User: The target is a terminase from Comamonadaceae, possibly just one domain: MRKRPTKPKPPTGLSSEARALWVATNDEYSFETAADFALLRQLCETLDRLREIQVAIKTGGLMVAGSQGQMRVNPLLQAEEAARRTILAHVRALRLTSTLEI
The starting antibody Fv is: VH: EVQLVESGGGLVQPGGSLRLSCAASGFTLSDYGIHWVRQAPGKGLEWVASIFLRKGSTYYADSVKGRFTISADTSKNTAYLQMNSLRAEDTAVYYCARGGSFPQILAFKYWGQGTLVTVSS VL: DIQMTQSPSSLSASVGDRVTITCRASQSDDVILAWYQQKPGKAPKLLIYSDSYLQSGVPSRFSGSRSGTDFTLTISSLQPEDFATYYCQQIYDAPYTFGQGTKVEIK

Computed backbone of the complex, before any changes:
Amino acid sequence: MRKRPTKPKPPTGLSSEARALWVATNDEYSFETAADFALLRQLCETLDRLREIQVAIKTGGLMVAGSQGQMRVNPLLQAEEAARRTILAHVRALRLTSTLEI
Amino acid sequence: EVQLVESGGGLVQPGGSLRLSCAASGFTLSDYGIHWVRQAPGKGLEWVASIFLRKGSTYYADSVKGRFTISADTSKNTAYLQMNSLRAEDTAVYYCARGGSFPQILAFKYWGQGTLVTVSS
Amino acid sequence: DIQMTQSPSSLSASVGDRVTITCRASQSDDVILAWYQQKPGKAPKLLIYSDSYLQSGVPSRFSGSRSGTDFTLTISSLQPEDFATYYCQQIYDAPYTFGQGTKVEIK
């Protein structure tokens, strides 16, 4: 049983974490339509974006200087929450049922 | 709180059969991949079989194809490895393992303590 | 099938040493690795998934990296509790093959 239908390859440019996600979800779930694979691609890309945002927040801190020199909440915090909501929406749309650790 | 407990190991003659169980607690079995990994005495780890209950997929190492069958009973939250036509080289500690949570689905994050299978005349 | 060649098969080191273990995959595409630590009589413990992501509770002296077909586990300053056998595993597609292992022994 070594020869079975080839799993779709991960999109180019994904991190190792996002590639592992693509591979694992194709082992665990059936994805058949172009729309399913588009959602999975967006999920993987959004995870990579979330990790980049998290690194930038860690480096720059929770408060940053605004255009007038005032301290303000880092606008990346809102981007982080938007990425989390997008990930959750895609997890629900693809009916992935695992507990999230993001 | 996540736990996996293997059972069913023992001494068996070549050509014999055993069924191993992997009783899961702290999670719903069908939400994760479940894997069997074996380790012969003094040797390295060898992946044996995997089951993904959502898709219904099963995968086997070439060394066990046609002889071993991985399965699960979701009502008992338990996975099984049916081992037939056992050979001396199947002698090993058999571990079951569970995949990680999203996004680490295929990494074998949780392991049982193993059950010993000895195939000897 | 993807073969994983792990080296060295064993090494001796002192506390405080930098230790490097390598797995080479038989191909560069479609390979994603995990790393495990195993102590005698115990089940393996996941250290790193997806080449470089450290598991919760694993000390920061452990790190992983990838260059082409070469995957590396590094322990920056070896501690007494790190004397164990280490395994890599490819997890892209079945068979989910392990490397042969590297035993790290006290010098």
């Amino acid at each position: 049983m070594r020869k079975r239908p080839t799993k779709p390859k991960p999109p180019t440019g994904l991190s190792s974490e996002a590639r592992a996600l693509w591979v694992a979800t194709n082992d665990e779930y059936s994805f058949e339509t172009a729309a399913d694979f588009a959602l999975l691609r967006q999920l993987c890309e959004t995870l990579d974006r979330l990790r980049e945002i998290q690194v930038a927040i860690k480096t720059g801190g929770l408060m940053v200087a605004g255009s007038q020199g005032q301290m303000r909440v880092n606008p990346l915090l809102q981007a982080e929450e938007a990425a989390r909501r997008t990930i959750l929406a895609h997890v629900r749309a693809l009916r992935l049922t695992s507990t999230l650790e993001i | 709180e996540v736990q996996l407990v293997e059972s069913g190991g023992g001494l068996v003659q070549p050509g014999g059969s055993l069924r191993l169980s992997c009783a899961a607690s702290g999670f719903t079995l069908s939400d994760y991949g479940i894997h069997w990994v074996r380790q012969a005495p003094g040797k390295g780890l060898e992946w044996v079989a995997s089951i993904f209950l959502r898709k219904g997929s099963t995968y086997y190492a070439d060394s066990v194809k046609g002889r071993f069958t991985i399965s699960a009973d979701t009502s008992k939250n338990t996975a099984y490895l049916q081992m037939n036509s056992l050979r001396a080289e199947d002698t090993a500690v058999y571990y079951c393992a569970r995949g990680g949570s999203f996004p680490q689905i295929l990494a074998f994050k949780y392991w049982g303590q193993g059950t010993l299978v000895t195939v000897s005349s | 099938d993807i073969q994983m060649t792990q080296s060295p098969s064993s090494l001796s080191a002192s506390v405080g040493d930098r230790v490097t273990i390598t797995c080479r995959a038989s191909q560069s595409d479609d390979v994603i690795l995990a790393w495990y630590q195993q102590k005698p009589g115990k089940a393996p413990k996941l250290l790193i998934y997806s080449d470089s992501y450290l598991q919760s509770g694993v000390p920061s002296r452990f790190s992983g990296s990838r260059s082409g077909t070469d995957f590396t586990l590094t322990i920056s300053s070896l501690q007494p509790e790190d004397f164990a056998t280490y395994y890599c595993q490819q997890i892209y597609d079945a068979p989910y093959t392990f490397g042969q292992g590297t035993k790290v022994e006290i010098k």
Where does it sit?

Model: Heavy CDR-H3 reaches a hydrophobic patch around target L21, L43, L47, I87 and V91. Heavy CDR-H2 covers target D27, E28 and Y29, while the light chain meets target K7, K9 and the helix starting at S16. All structures and binding changes here are computed predictions, not measurements. Numbering is sequential along each chain; antibody residues are marked heavy or light, and the rest are the target's.

User: Heavy F52 rests against D27 and E28, and light Y92 against P10 and V23. How does heavy F52Y + light Y92N affect affinity?

Model: Predicted affinity decreases. Heavy Y52 keeps the same partners, but light N92 only grazes K7 and V23. Lost aromatic packing may be the cost, though the swaps aren't separated.

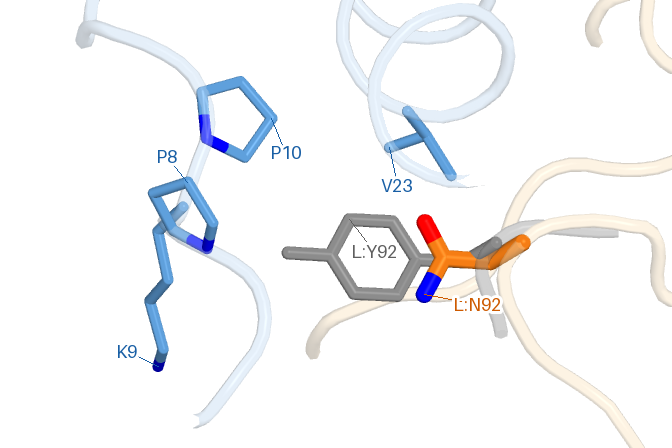
Light Y92N near target P10 and V23, with the old side chain gray, the new orange and the target blue. In every panel, a dashed line is a polar contact in that particular model; some don't hold up in repeat predictions, and the text doesn't count them.

User: Heavy S101 hydrogen-bonds to E101, light S50 touches S16, and light P95 has no steady contact. What is the net effect of heavy S101N + light S50Q + light P95S?

Model: A large predicted loss. This mutant has no reliable placement, so contacts can't explain it.

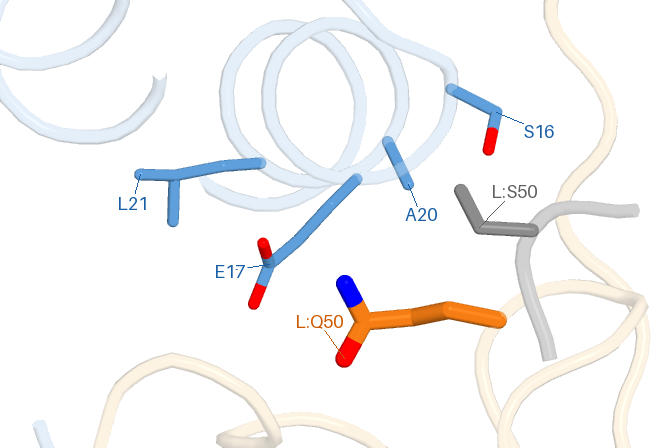
Light S50Q near target S16, E17 and A20.

User: Heavy I105 touches A24, light I32 touches R19 and A20, and light framework Y49 hydrogen-bonds to E17. Does heavy I105V + light I32V + light Y49V improve on the current lead?

Model: No, predicted binding declines. Heavy V105 keeps A24 and light V32 meets S16 and A20, but light V49 loses contact. Valine can't replace tyrosine's hydroxyl, which may matter even though heavy Q104 now bonds to E17.

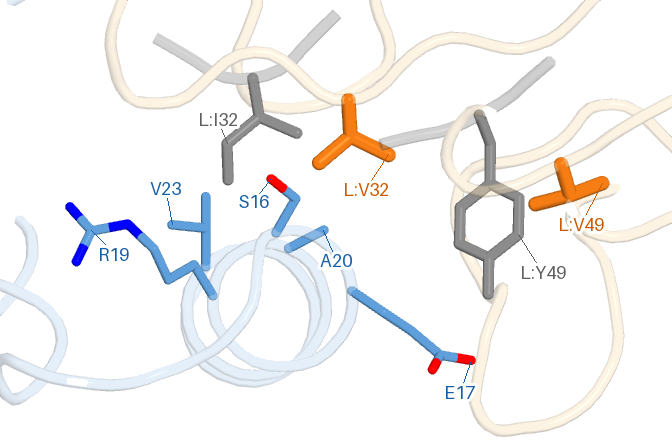
Light I32V + Y49V near target S16, E17, R19 and A20.

User: Light S50 touches S16, light I91 skims V23, and light P95 has no steady partner. Light S50W + I91L + P95A: tighter, looser or the same?

Model: Looser, as modelled. Light W50 spreads over S16, E17 and A20, while light L91 and A95 add nothing. Light D51 loses its packing on S16, so the tryptophan may crowd its neighbor.

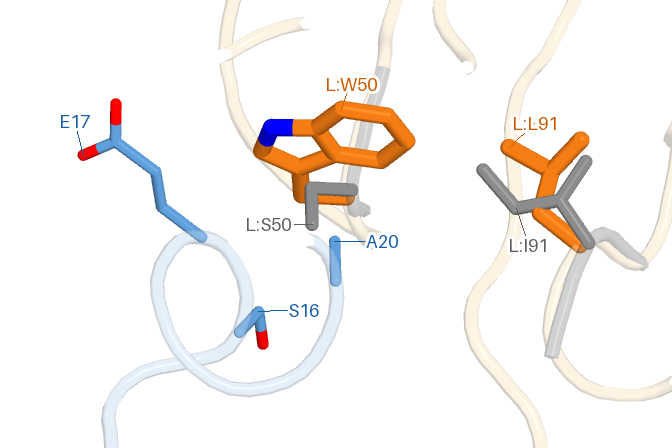
Light S50W + I91L near target S16, E17 and A20.

User: Heavy F52 and R54 cover D27 to Y29, and heavy F102 nestles among L21, L43, I87, V91, L100 and I102. Does heavy F52L + R54D + F102Y weaken binding?

Model: Yes, it is predicted to be much weaker, with no trustworthy pose. A hydroxyl in a greasy pocket or an aspartate beside E28 could each be unfavorable.

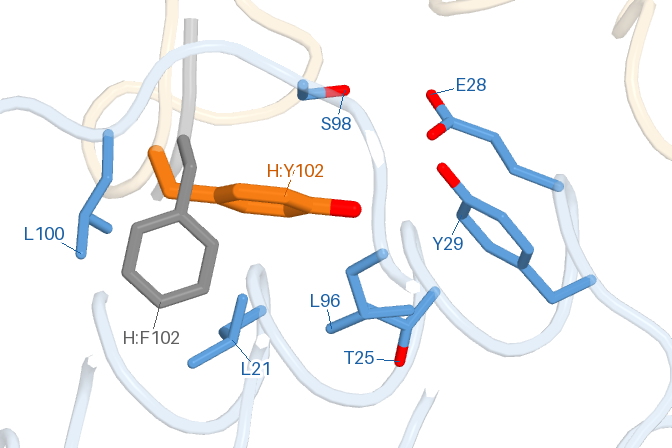
Heavy F102Y near target L21, T25, E28 and L100.

User: Heavy D31 brushes E28 and T97, heavy G33 brushes E28, and heavy P103 contacts E17, L47 and I102. Evaluate heavy D31K + G33L + P103R.

Model: Computed affinity decreases. Heavy K31 makes a backbone hydrogen bond to S98, and heavy L33 still only brushes E28. Heavy R103 forms a salt bridge with E17 but approaches positive R51, while heavy F102 loses I87 and its backbone bond to E101. Repulsion and a disturbed loop may outweigh the bridge.

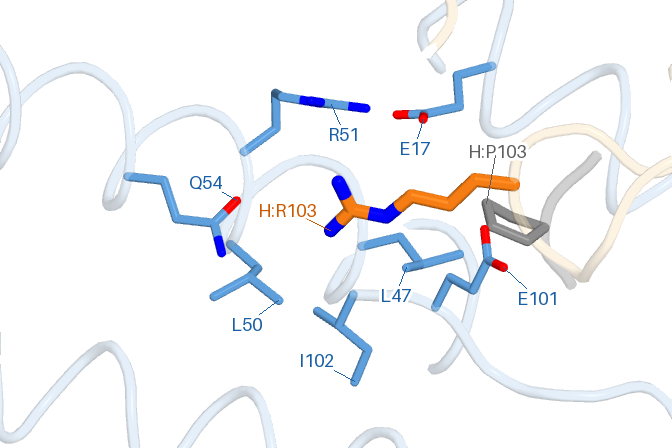
Heavy P103R near target E17, L47 and R51.

User: Heavy R54 lies against E28 and Y29, and light D30 forms a salt bridge with K9. What is the net effect of heavy R54L + light D30G?

Model: A net loss in predicted binding. Heavy L54 keeps only Y29, and light G30 has no steady contact. Both swaps remove a charge that complements the target, a plausible cause.

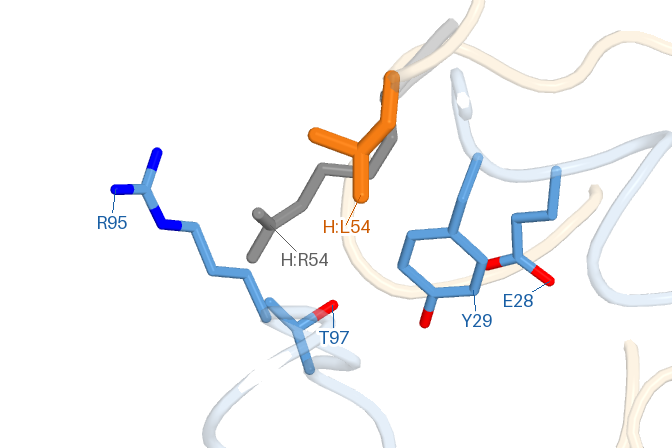
Heavy R54L near target E28 and Y29.

User: Heavy F102 and P103 cover the hydrophobic patch, and light D51 hydrogen-bonds to S16. Is heavy F102Y + heavy P103Q + light D51G an improvement?

Model: No, modelled binding declines sharply, and no pose is dependable. Added polarity at the patch and removal of the S16 partner are both suspects.

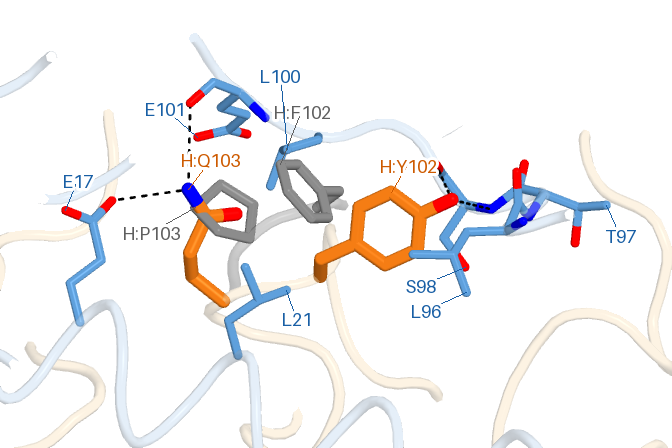
Heavy F102Y + P103Q near target E17, L21, L100 and E101.

User: Heavy S101 bonds to E101, and light Y92 covers P10 and V23. What's the verdict on heavy S101M + light Y92D?

Model: Far looser, by prediction. The mutant gives up a hydroxyl and an aromatic ring, but its placement is too uncertain to show which matters.

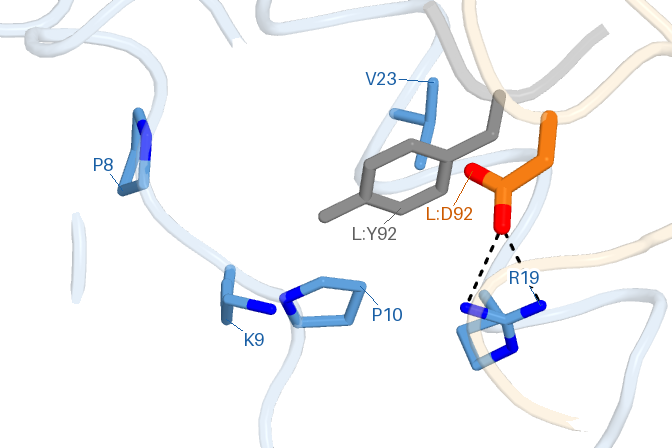
Light Y92D near target K9, P10 and V23.

User: Heavy Q104 has no steady contact, heavy I105 touches A24, and light Y92 touches P10 and V23. Does heavy Q104T + heavy I105R + light Y92N make a weaker binder?

Model: No, a stronger one in the prediction, and it becomes the current lead. Heavy R105 keeps A24, adds a salt bridge with E28 and hydrogen-bonds to S98. Light N92 makes a backbone hydrogen bond to K7, while heavy T104 has no steady partner. Arginine's reach to the acidic E28 is a likely contributor, though it isn't tested alone.

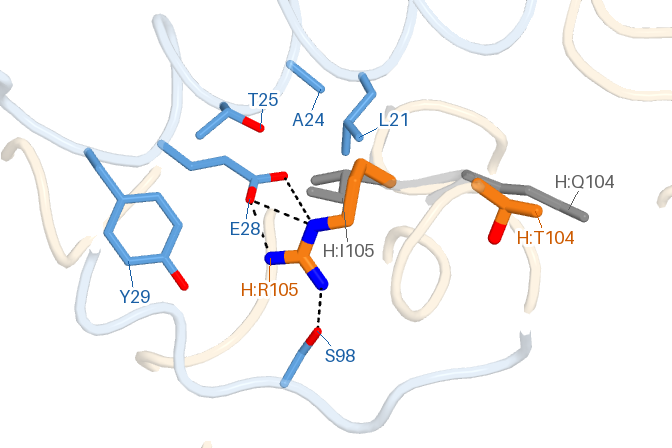
Heavy I105R + Q104T near target A24, E28 and S98.

User: Now heavy F52 contacts D27 and E28, heavy S101 bonds to T99 and touches E101, and heavy P103 contacts E17 and L47. Evaluate heavy F52Y + S101D + P103V.

Model: Predicted affinity increases, making this the current lead. Heavy Y52 and V103 keep the same partners, and heavy D101 sits near the like-charged E101, so direct contacts don't explain the gain. The loop may settle better without proline: heavy F102 picks up V91, heavy R105 bonds to T97's backbone, and heavy L106 reaches A20.

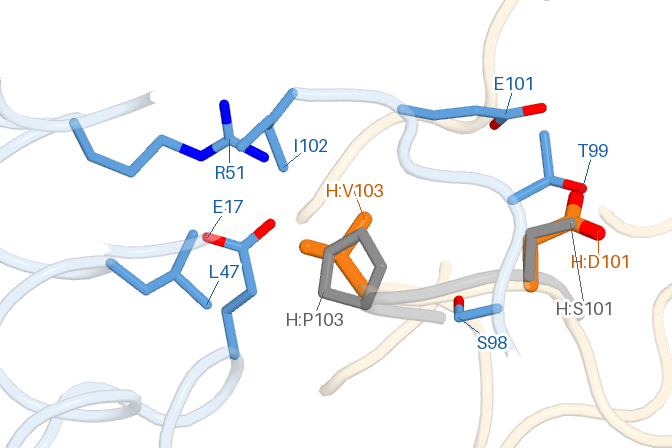
Heavy P103V + S101D near target E17, L47, T99 and E101.

User: Heavy F102 fills its pocket, light S50 has a backbone bond to S16 and touches E17, and light Y96 skims D27. What is the net effect of heavy F102L + light S50D + light Y96I?

Model: A large computed loss. Heavy L102 retains L21, V91 and L100 but loses L43, I87 and I102, suggesting leucine underfills the pocket. Light D50 keeps the backbone bond and adds A20, but puts an acid beside E17. Light I96 loses contact.

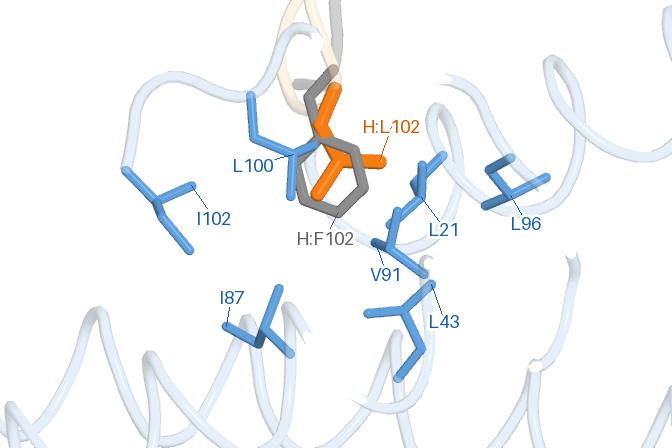
Heavy F102L near target L21, L43, I87 and V91.

User: Heavy Y52 contacts D27 and E28, heavy V103 contacts E17 and L47, and light I32 contacts R19 and A20. Does heavy Y52F + heavy V103P + light I32V beat the current lead?

Model: No, predicted binding declines. Heavy F52 keeps its partners, heavy P103 meets L21, L47 and I102, and light V32 trades R19 for S16. The heavy R105 bond to T97 and heavy L106 contact with A20 disappear. That fits valine helping the loop settle, though the other swaps could contribute.

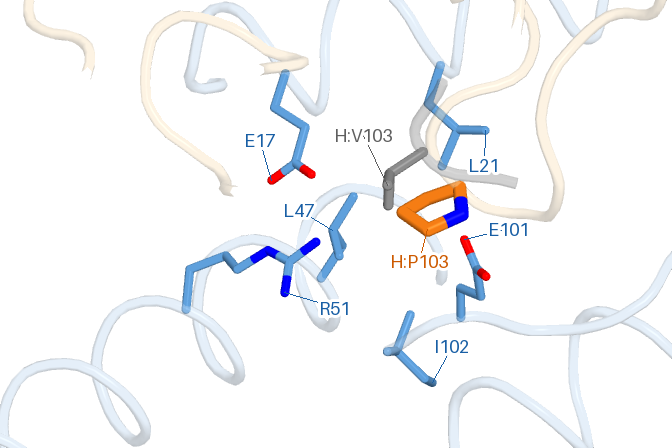
Heavy V103P near target L21, L47 and I102.

User: Heavy Y32 grazes E28 and T97 to T99, and light Y53 rests on E17. Heavy Y32F + light Y53S: tighter, looser or the same?

Model: Tighter, as modelled, so this is now the current lead. Heavy F32 only skims E28 and T97, light S53 skims E17, and light D51 replaces light S50 in bonding to S16. These small shifts don't clearly explain the gain.

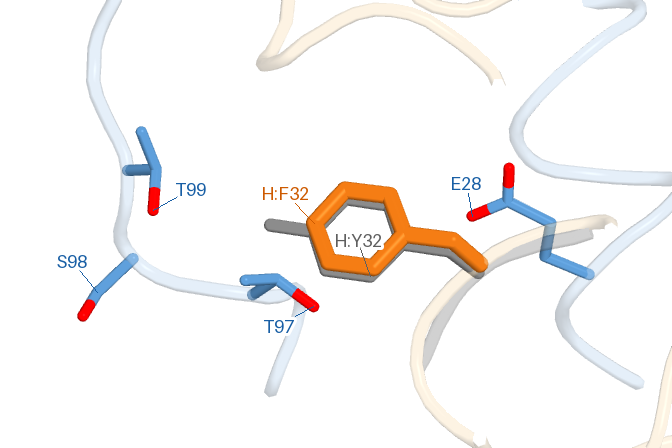
Heavy Y32F near target E28, T97, S98 and T99.

User: Heavy F102 sits among L21, L43, I87 and V91, and heavy T104 now hydrogen-bonds to E101. Does heavy F102Y + T104I weaken binding?

Model: Yes, it is predicted to be weaker. Heavy Y102 leaves L43, I87 and V91 and bonds to E28, as if its hydroxyl seeks a polar partner outside the pocket. Heavy I104, lacking threonine's hydroxyl, only grazes E101, and light Y49 loses E17.

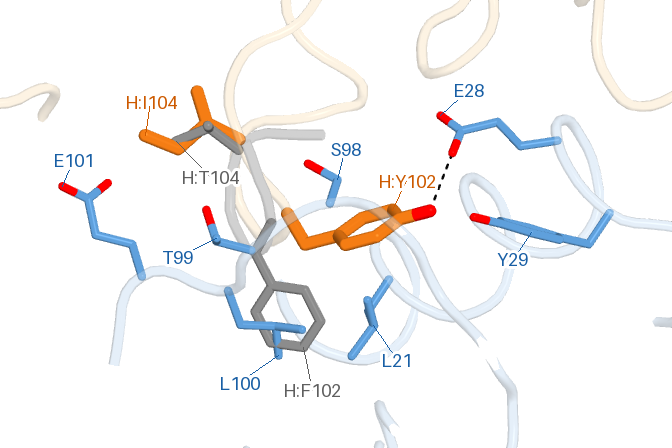
Heavy F102Y + T104I near target L21, E28, T99 and E101.

User: Which design comes out best?

Model: The current lead, predicted to bind far better than the start, with a confidently modelled interface. It carries heavy Y32F + F52Y + S101D + P103V + Q104T + I105R and light Y53S + Y92N.
Its sequence is: VH: EVQLVESGGGLVQPGGSLRLSCAASGFTLSDFGIHWVRQAPGKGLEWVASIYLRKGSTYYADSVKGRFTISADTSKNTAYLQMNSLRAEDTAVYYCARGGDFVTRLAFKYWGQGTLVTVSS VL: DIQMTQSPSSLSASVGDRVTITCRASQSDDVILAWYQQKPGKAPKLLIYSDSSLQSGVPSRFSGSRSGTDFTLTISSLQPEDFATYYCQQINDAPYTFGQGTKVEIK

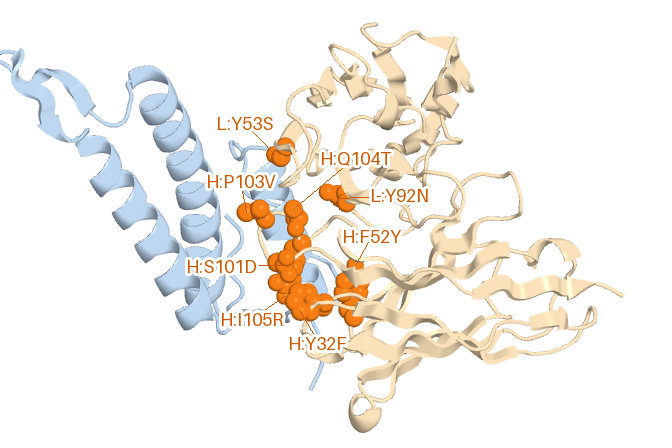
The whole final complex, with the target pale blue, the binder pale orange and side chains that differ from the start as orange spheres.

User: What does this target want from a binder?

Model: The predictions favor phenylalanine at heavy 102, filling the pocket of L21, L43, I87 and V91. Around it, they favor compact, nonpolar valine at heavy 103 against L47, threonine at heavy 104 bonding to E101, and arginine at heavy 105 pairing with E28. Heavy K109 adds a salt bridge to E101, and heavy Y52, R54 and K55 cover D27 to Y29.

On the light chain, they favor keeping the acids at light 30 and 93 opposite K9 and K7, light Y49 bonding to E17, light D51 bonding to S16, and light I32 against R19 and A20.

They disfavor mutants with tyrosine or leucine at heavy 102, long polar side chains at heavy 103, no positive charge at heavy 54, or bulk or acid at light 50. Every mutant combines swaps, so each single-position preference remains an inference.